Mutating a minibinder against the S1 motif of ribosomal protein bS1

The target was the S1 motif domain of small ribosomal subunit protein bS1 from Rhizobium meliloti.

Target sequence: GTEVEGEVKNKTEFGLFIGLDGDVDGMVHLSDLDWNRPGEQVIEEFNKGDVVRAVVLDVDVDKERISLGIK

Starting binder sequence: SPAEARLAELRGYLTPEELELIEEYGDEKMEALRRAAREGDDEGLNDAKMAVILAVLRELARRHGPPSIRDVFDVYEYAMVYLPIEAVRNQ

Folding the sequences together gives this model.
Amino acid sequence: GTEVEGEVKNKTEFGLFIGLDGDVDGMVHLSDLDWNRPGEQVIEEFNKGDVVRAVVLDVDVDKERISLGIK
Amino acid sequence: SPAEARLAELRGYLTPEELELIEEYGDEKMEALRRAAREGDDEGLNDAKMAVILAVLRELARRHGPPSIRDVFDVYEYAMVYLPIEAVRNQ
Repeated sequence: GTEVEGEVKNKTEFGLFIGLDGDVDGMVHLSDLDWNRPGEQVIEEFNKGDVVRAVVLDVDVDKERISLGIK
Repeated sequence: SPAEARLAELRGYLTPEELELIEEYGDEKMEALRRAAREGDDEGLNDAKMAVILAVLRELARRHGPPSIRDVFDVYEYAMVYLPIEAVRNQ
């Protein structure tokens, strides 16, 4: 459940890569962009440079990676 | 250097197949990477890096089916460090 805010650094067919504080990488997988709609349709609503608010789904402290969901 | 240390760490998370694909597709884009790096074109450098990353991920998906979140992270983070280092290494 923790919410974070970050900038979309790259948009891809696999999801969004989000820049977070402290040089931590976040990613919103295609299936986690909107749990009510196909991610392939939702991905087009996001652009590089957008600031998004996301929910933390998983944290890998050793690799400094955060899996995120938008919803 | 801190960048070389980070690269060595990230390399350890990848399979030989992933490393080979990154090198192969990186070589294909190396001229564009070097030009962008030389000119200080940060946006062009990012675009060229992403082209490599996407090509690698698409090929892995073709061979093995959709990559896991972990595989996507591993490829992305390594390539984002590796490609700019290689673009300036032999200039």

Every structure and effect reported here rests on a computed prediction of the interface, not on measurement.

Introducing N46V+F73V into the starting binder, the first incumbent, lowered its predicted affinity for the target. N46 on helix 3 had hydrogen-bonded to target N10, and F73 on helix 4 had rested against target D25, G26, M27 and R65. Valine has neither an amide nor the reach of a ring, so either loss may have mattered. The mutant could not be placed reliably on the target and was dropped.

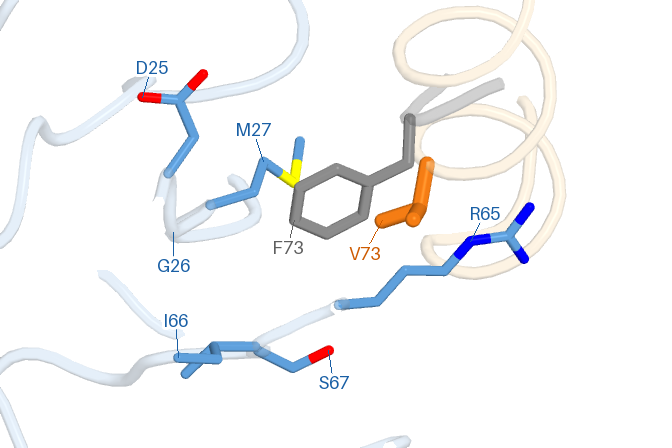
F73V beside target D25, G26, M27 and R65, with the old side chain gray, the new one orange and target residues blue. Dashes in these pictures mark polar contacts in a single prediction; the description keeps to bonds found in a majority of the models.

Predicted binding after N46Y+M80Q was about the same, and the incumbent stayed. Y46 gave up the hydrogen bond to target N10 and leaned on target K9, while position 80 on helix 4 remained at the fringe of the interface. Binder Y76 moved its hydrogen bond from target N10 to D25, and binder M50 gained contact with target F17. The new contacts may have offset the lost ones.

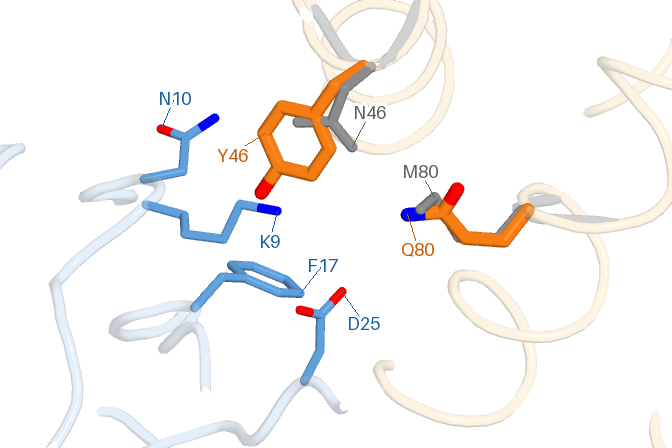
N46Y+M80Q near target K9, N10, F17 and D25, with the old binder laid onto the new pose.

Under E9D+E77D, modelled binding was essentially preserved, and neither mutation was kept. E9 on helix 1 had only grazed target D62, and D9 had no steady partner. On helix 4, the shorter D77 no longer lay against target D25 and R65 but kept the salt bridge to R65, suggesting that glutamate's extra length was dispensable.

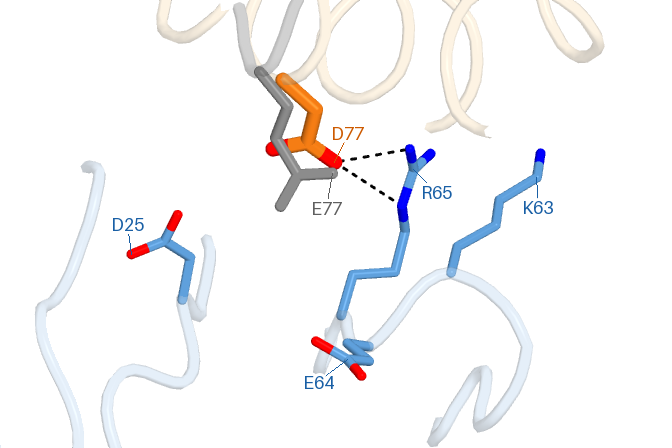
E77D with target D25, K63, E64 and R65.

The binder carrying Y13D+Y76I was predicted to underperform the incumbent. Y13 on helix 1 had touched target K63, while Y76 on helix 4 had hydrogen-bonded to target N10 and lain against target F17. Tyrosine suits such neighbours, offering a hydroxyl to the amide and a ring to the aromatic. With both tyrosines replaced, no dependable complex emerged.

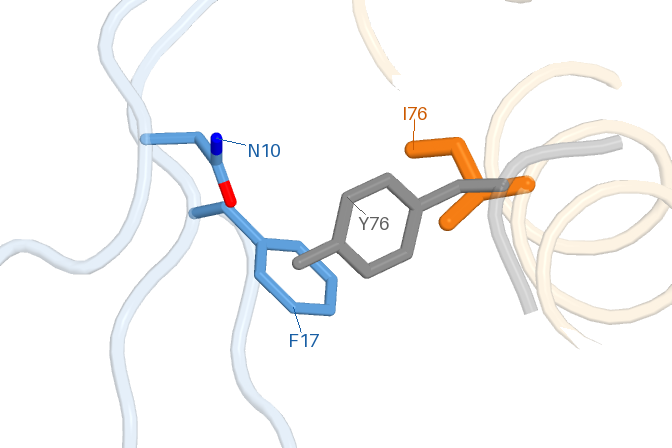
Y76I with target N10 and F17.

Computed ranking placed L57M+Y76M below the incumbent. L57 on helix 3 had made a nonpolar contact with target F14. Methionine kept both positions hydrophobic, but at 76 it offered neither a ring for target F17 nor a hydroxyl for target N10. That is a plausible cause, although the mutant's position on the target was too uncertain to show it.

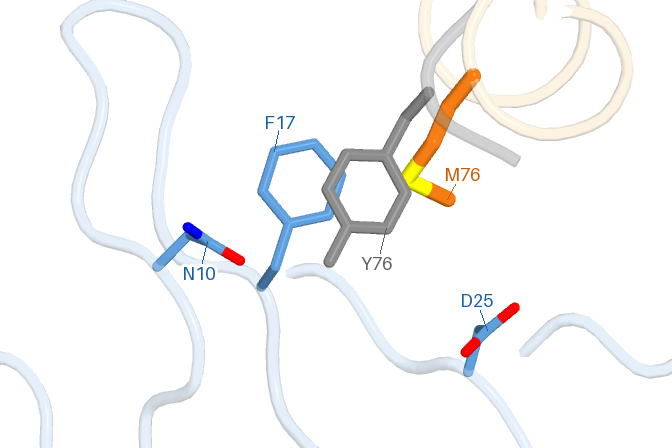
Y76M near target N10, F17 and D25.

Given M50L+I69R, predicted binding stayed roughly level. L50 on helix 3 touched target N10 just as methionine had. R69 on helix 4 kept isoleucine's contacts with target M27 and H29, and added a hydrogen bond to target S31 and a salt bridge to target D32. The cost of desolvating and ordering a long charged side chain may have cancelled those gains. The incumbent was retained.

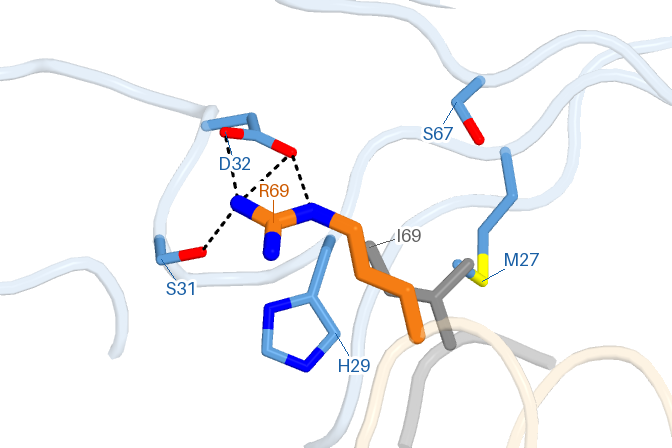
I69R among target M27, H29, S31 and D32.

Introducing D47A+Y76V lowered the expected affinity. D47 on helix 3 had merely brushed target K48, which made the loss of binder Y76 the likelier cause. A short, branched valine would struggle to span target N10 and F17, though the prediction gave no trustworthy arrangement in which to check this.

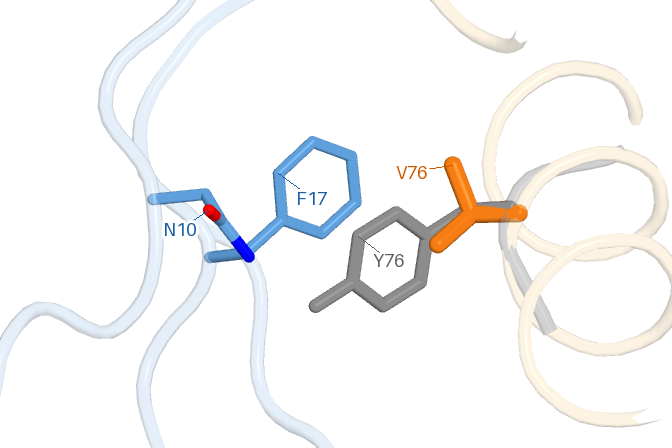
Y76V laid onto the earlier design's pose, beside target N10 and F17.

Binding after R70W+F73I was predicted to be weaker. R70 on helix 4 had sat near target K63, so removing its positive charge might have eased a repulsion. However, tryptophan added bulk there, and isoleucine took away the flat ring that had covered target G26 and M27. The mutant found no clear binding mode, and the two effects could not be separated.

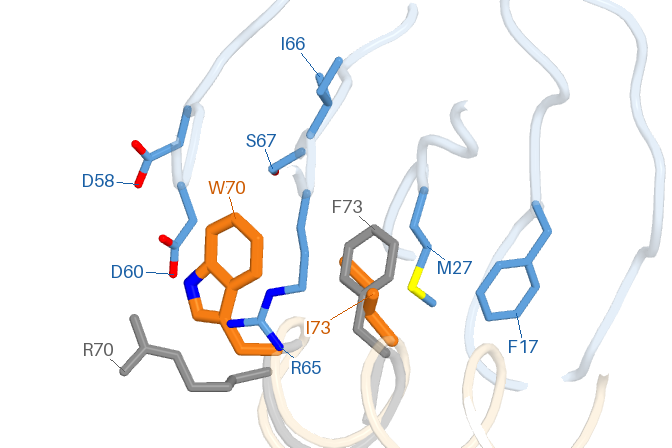
R70W+F73I with target F17, M27, D58, D60 and R65.

Under F73Q alone, computed binding was largely preserved, and the incumbent stood. Glutamine still reached target M27 and R65 but lost the ring's contacts with target D25 and G26. Binder E77 stopped pressing against target R65 and was also relieved of the nearby negative charge of target D25. Position 73 therefore did not strictly need an aromatic, and a fairly long polar side chain could serve.

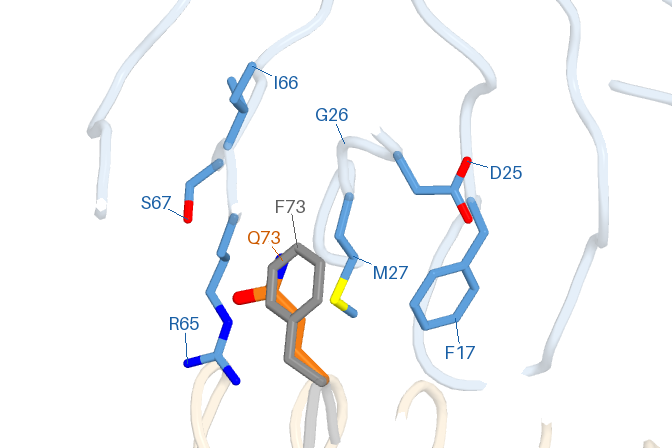
F73Q among target D25, G26, M27 and R65.

The mutant carrying R58D+Y76F fell short of the incumbent in predicted binding. R58 on helix 3 had formed a salt bridge with target E13, and aspartate put a negative charge in its place. F76 kept a ring but lacked the hydroxyl that had bonded to target N10. Either change could explain the decline, and the new contacts could not be established.

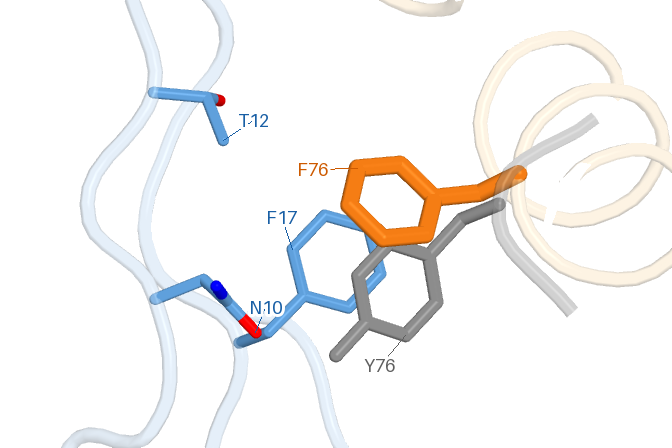
Y76F beside target N10, T12 and F17.

The prediction ranked F73H+Y76F below the incumbent. Histidine brought a smaller, more polar ring to the position facing target M27 and R65, and binder position 76 again lost its hydroxyl. No reliable complex was obtained. Two setbacks sharing Y76F hinted that the hydroxyl mattered, but neither tested it alone.

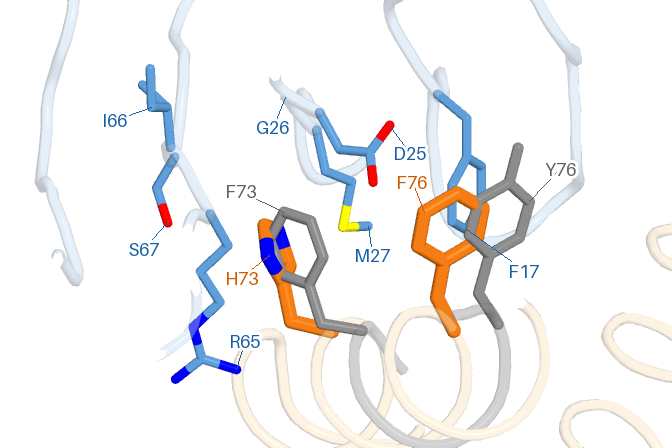
F73H+Y76F with target F17, D25, M27 and R65.

With L57K+E77Y, modelled binding dropped. Lysine put a charge where leucine had met the nonpolar ring of target F14, and tyrosine removed the carboxylate that had paired with target R65. Both looked like chemical mismatches, although the mutant's placement was too doubtful to tell which weighed more.

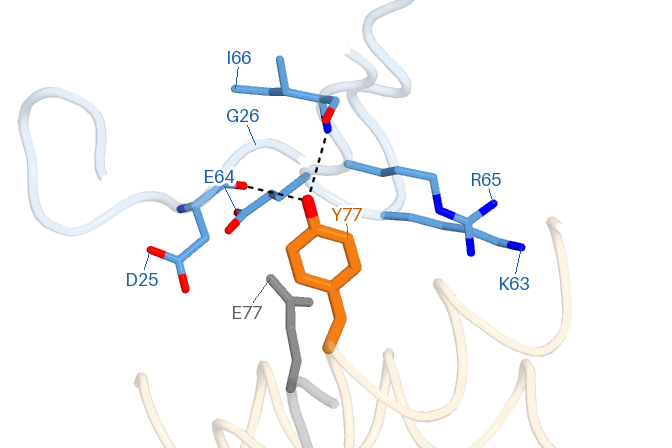
E77Y near target D25, K63, E64 and R65.

Introducing R6K+I69H raised the predicted affinity, and this mutant became the incumbent. Position 6 on helix 1 only traded a glancing contact with target K63 for one with E64. H69 gave up target M27, stayed against target H29 and gained a hydrogen bond to target D32. Nearby, P67 in the binder's loop formed a backbone hydrogen bond to target H29.

Contacts along helix 3 also changed: binder L57 reached target T12, and binder A61 met target F14 while binder L54 left it. I69H seemed the likelier contributor, though it was not isolated. Since arginine had also reached target D32 without a net benefit, the advantage may have lain in how the compact histidine let its neighbours settle.

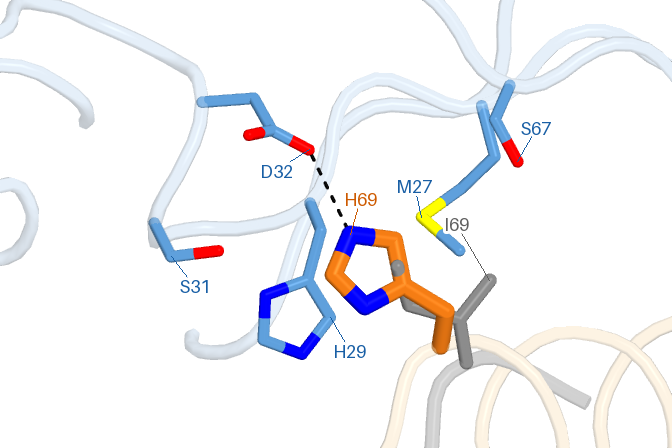
I69H among target M27, H29, S31 and D32.

Expected binding after K6E+D74R was weaker than the new incumbent's. Both mutations reversed a charge. K6 had hardly reached target E64, whereas D74 on helix 4 had held a salt bridge with target R65. Setting one arginine opposite another was probably the greater problem, but the mutant had no well-defined placement to confirm it.

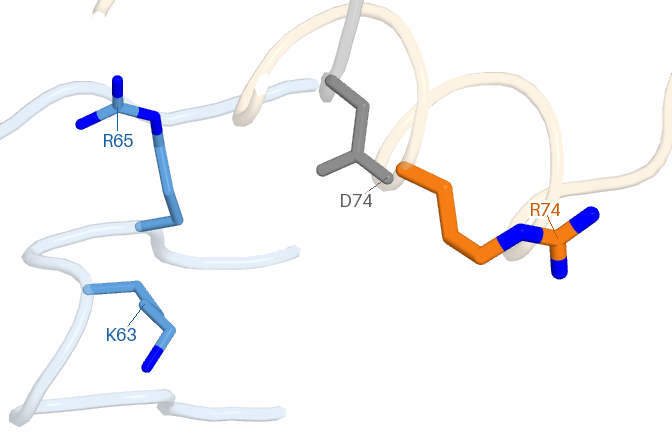
D74R beside target K63 and R65.

Under M50Q+E77Y, predicted binding was severely impaired. M50 had lain against target N10, and E77 had supplied the other salt bridge to target R65. No credible complex remained. E77Y had now appeared in two weaker mutants while E77D had been tolerated, which pointed to a preference for an acid there without clearing M50Q.

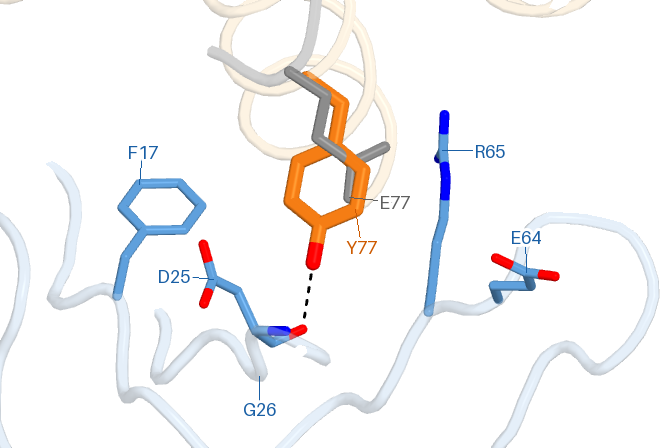
E77Y with target F17, D25, G26 and R65.

The binder carrying only Y76I underperformed the incumbent by a wide margin in the prediction. Y76 had touched target N10 and F17 and hydrogen-bonded to N10, and without it the binder could not be positioned with any certainty. This single mutation showed that the position mattered in its own right, and made it a likely contributor to the earlier declines involving Y76.

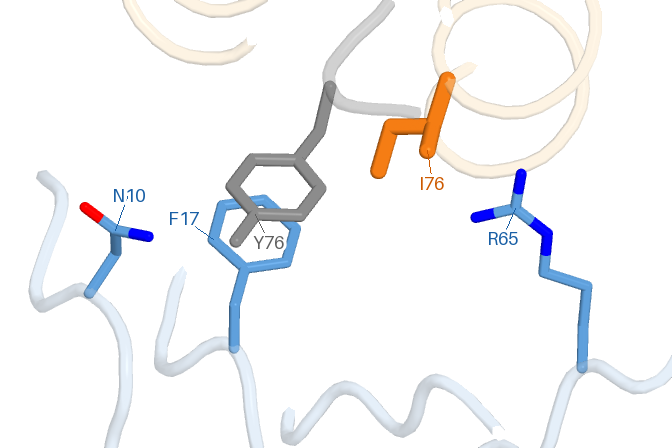
Y76I near target N10, F17 and R65.

Computed ranking put L54M far above the incumbent, and it was carried forward with K6 and H69. On helix 3, leucine and methionine both rested against target T12, so the contacts did not explain the gain. An unbranched, flexible side chain may simply have fitted that surface more comfortably.

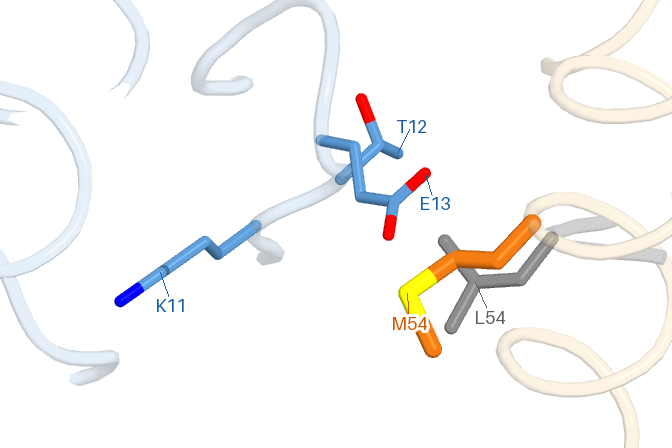
L54M beside target K11, T12 and E13.

Given L57Y, predicted binding fell, and leucine was kept. Tyrosine touched target T12 and F14 as leucine had, and binder D74 even gained a salt bridge to target K63. The contacts offered no clear cause, though the larger ring may have been an awkward fit beside target F14.

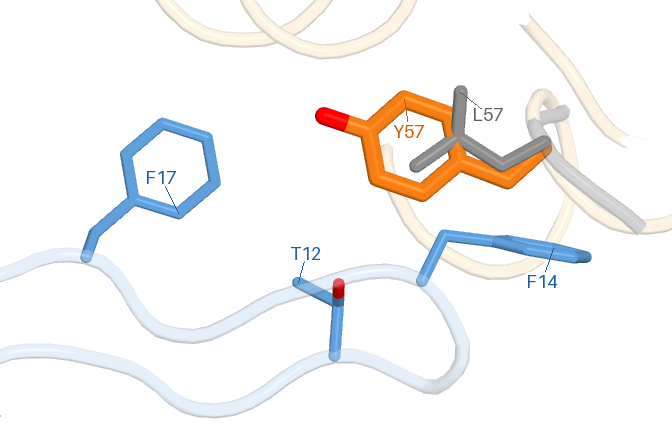
L57Y with target T12, F14 and F17.

Introducing M54Q+F73W raised the modelled affinity, and both mutations were kept. Q54 stayed against target T12 and extended to target E13, hydrogen-bonding to both its backbone and its side chain. In the incumbent, F73 had touched target F17, D25, M27 and R65, and the broader W73 kept all of these and added G26. Binder E77 lost its close packing with target D25 and R65, along with the like-charge approach to D25, while its salt bridge survived. The amide's hydrogen bonds and the indole's wider cover were both plausible benefits, and neither could be credited alone.

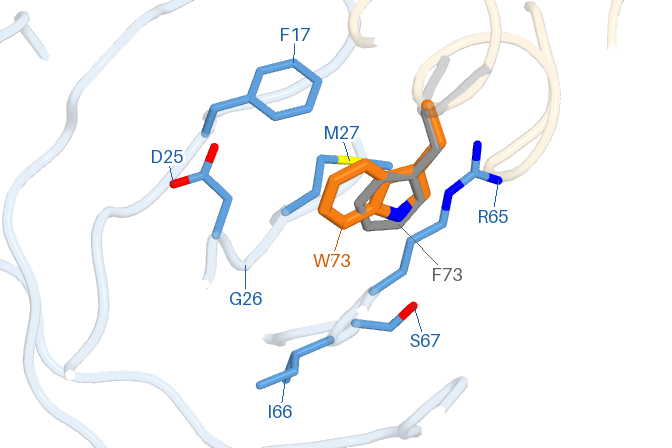
F73W among target F17, D25, G26, M27 and R65.

The best design overall carried R6K+L54Q+I69H+F73W and was predicted to bind far better than the starting binder, with a confidently modelled interface.

Final binder sequence: SPAEAKLAELRGYLTPEELELIEEYGDEKMEALRRAAREGDDEGLNDAKMAVIQAVLRELARRHGPPSHRDVWDVYEYAMVYLPIEAVRNQ

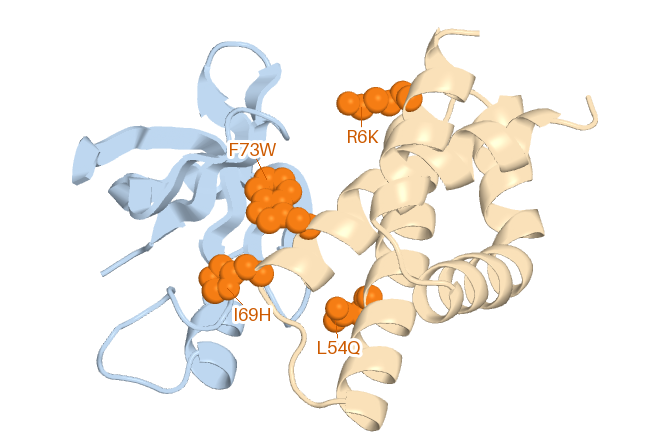
The whole final complex, with the target pale blue, the binder pale orange and the side chains that differ from the start as orange spheres.

Taken together, the predictions favored a binder whose helices 3 and 4 covered target F14, F17 and M27 and supplied polar partners around them. The clearest requirement was tyrosine at binder position 76, with its ring on target F17 and its hydroxyl available to target N10. Every mutant that replaced it fared worse. At binder position 73, side chains with reach across target M27 and R65 did well: tryptophan featured in the best design and glutamine matched phenylalanine, while valine, isoleucine and histidine appeared only in weaker double mutants.

On helix 3, the predictions favored a long, unbranched side chain at 54 against target T12, either methionine or, alongside W73, a glutamine that also bonded to target E13. They preferred leucine to tyrosine at 57, next to target F14. On helix 4, histidine at 69, tested together with K6, suited target H29 and D32. The best design also kept binder R58 opposite target E13 and the binder acids D74 and E77 opposite target R65. Mutants that reversed or removed these charges all ranked lower, though each carried a second mutation. The changes to avoid, by these predictions, were replacing Y76, breaking those salt bridges and putting a bulky ring at 57, and an added salt bridge was not by itself a sign of a better binder.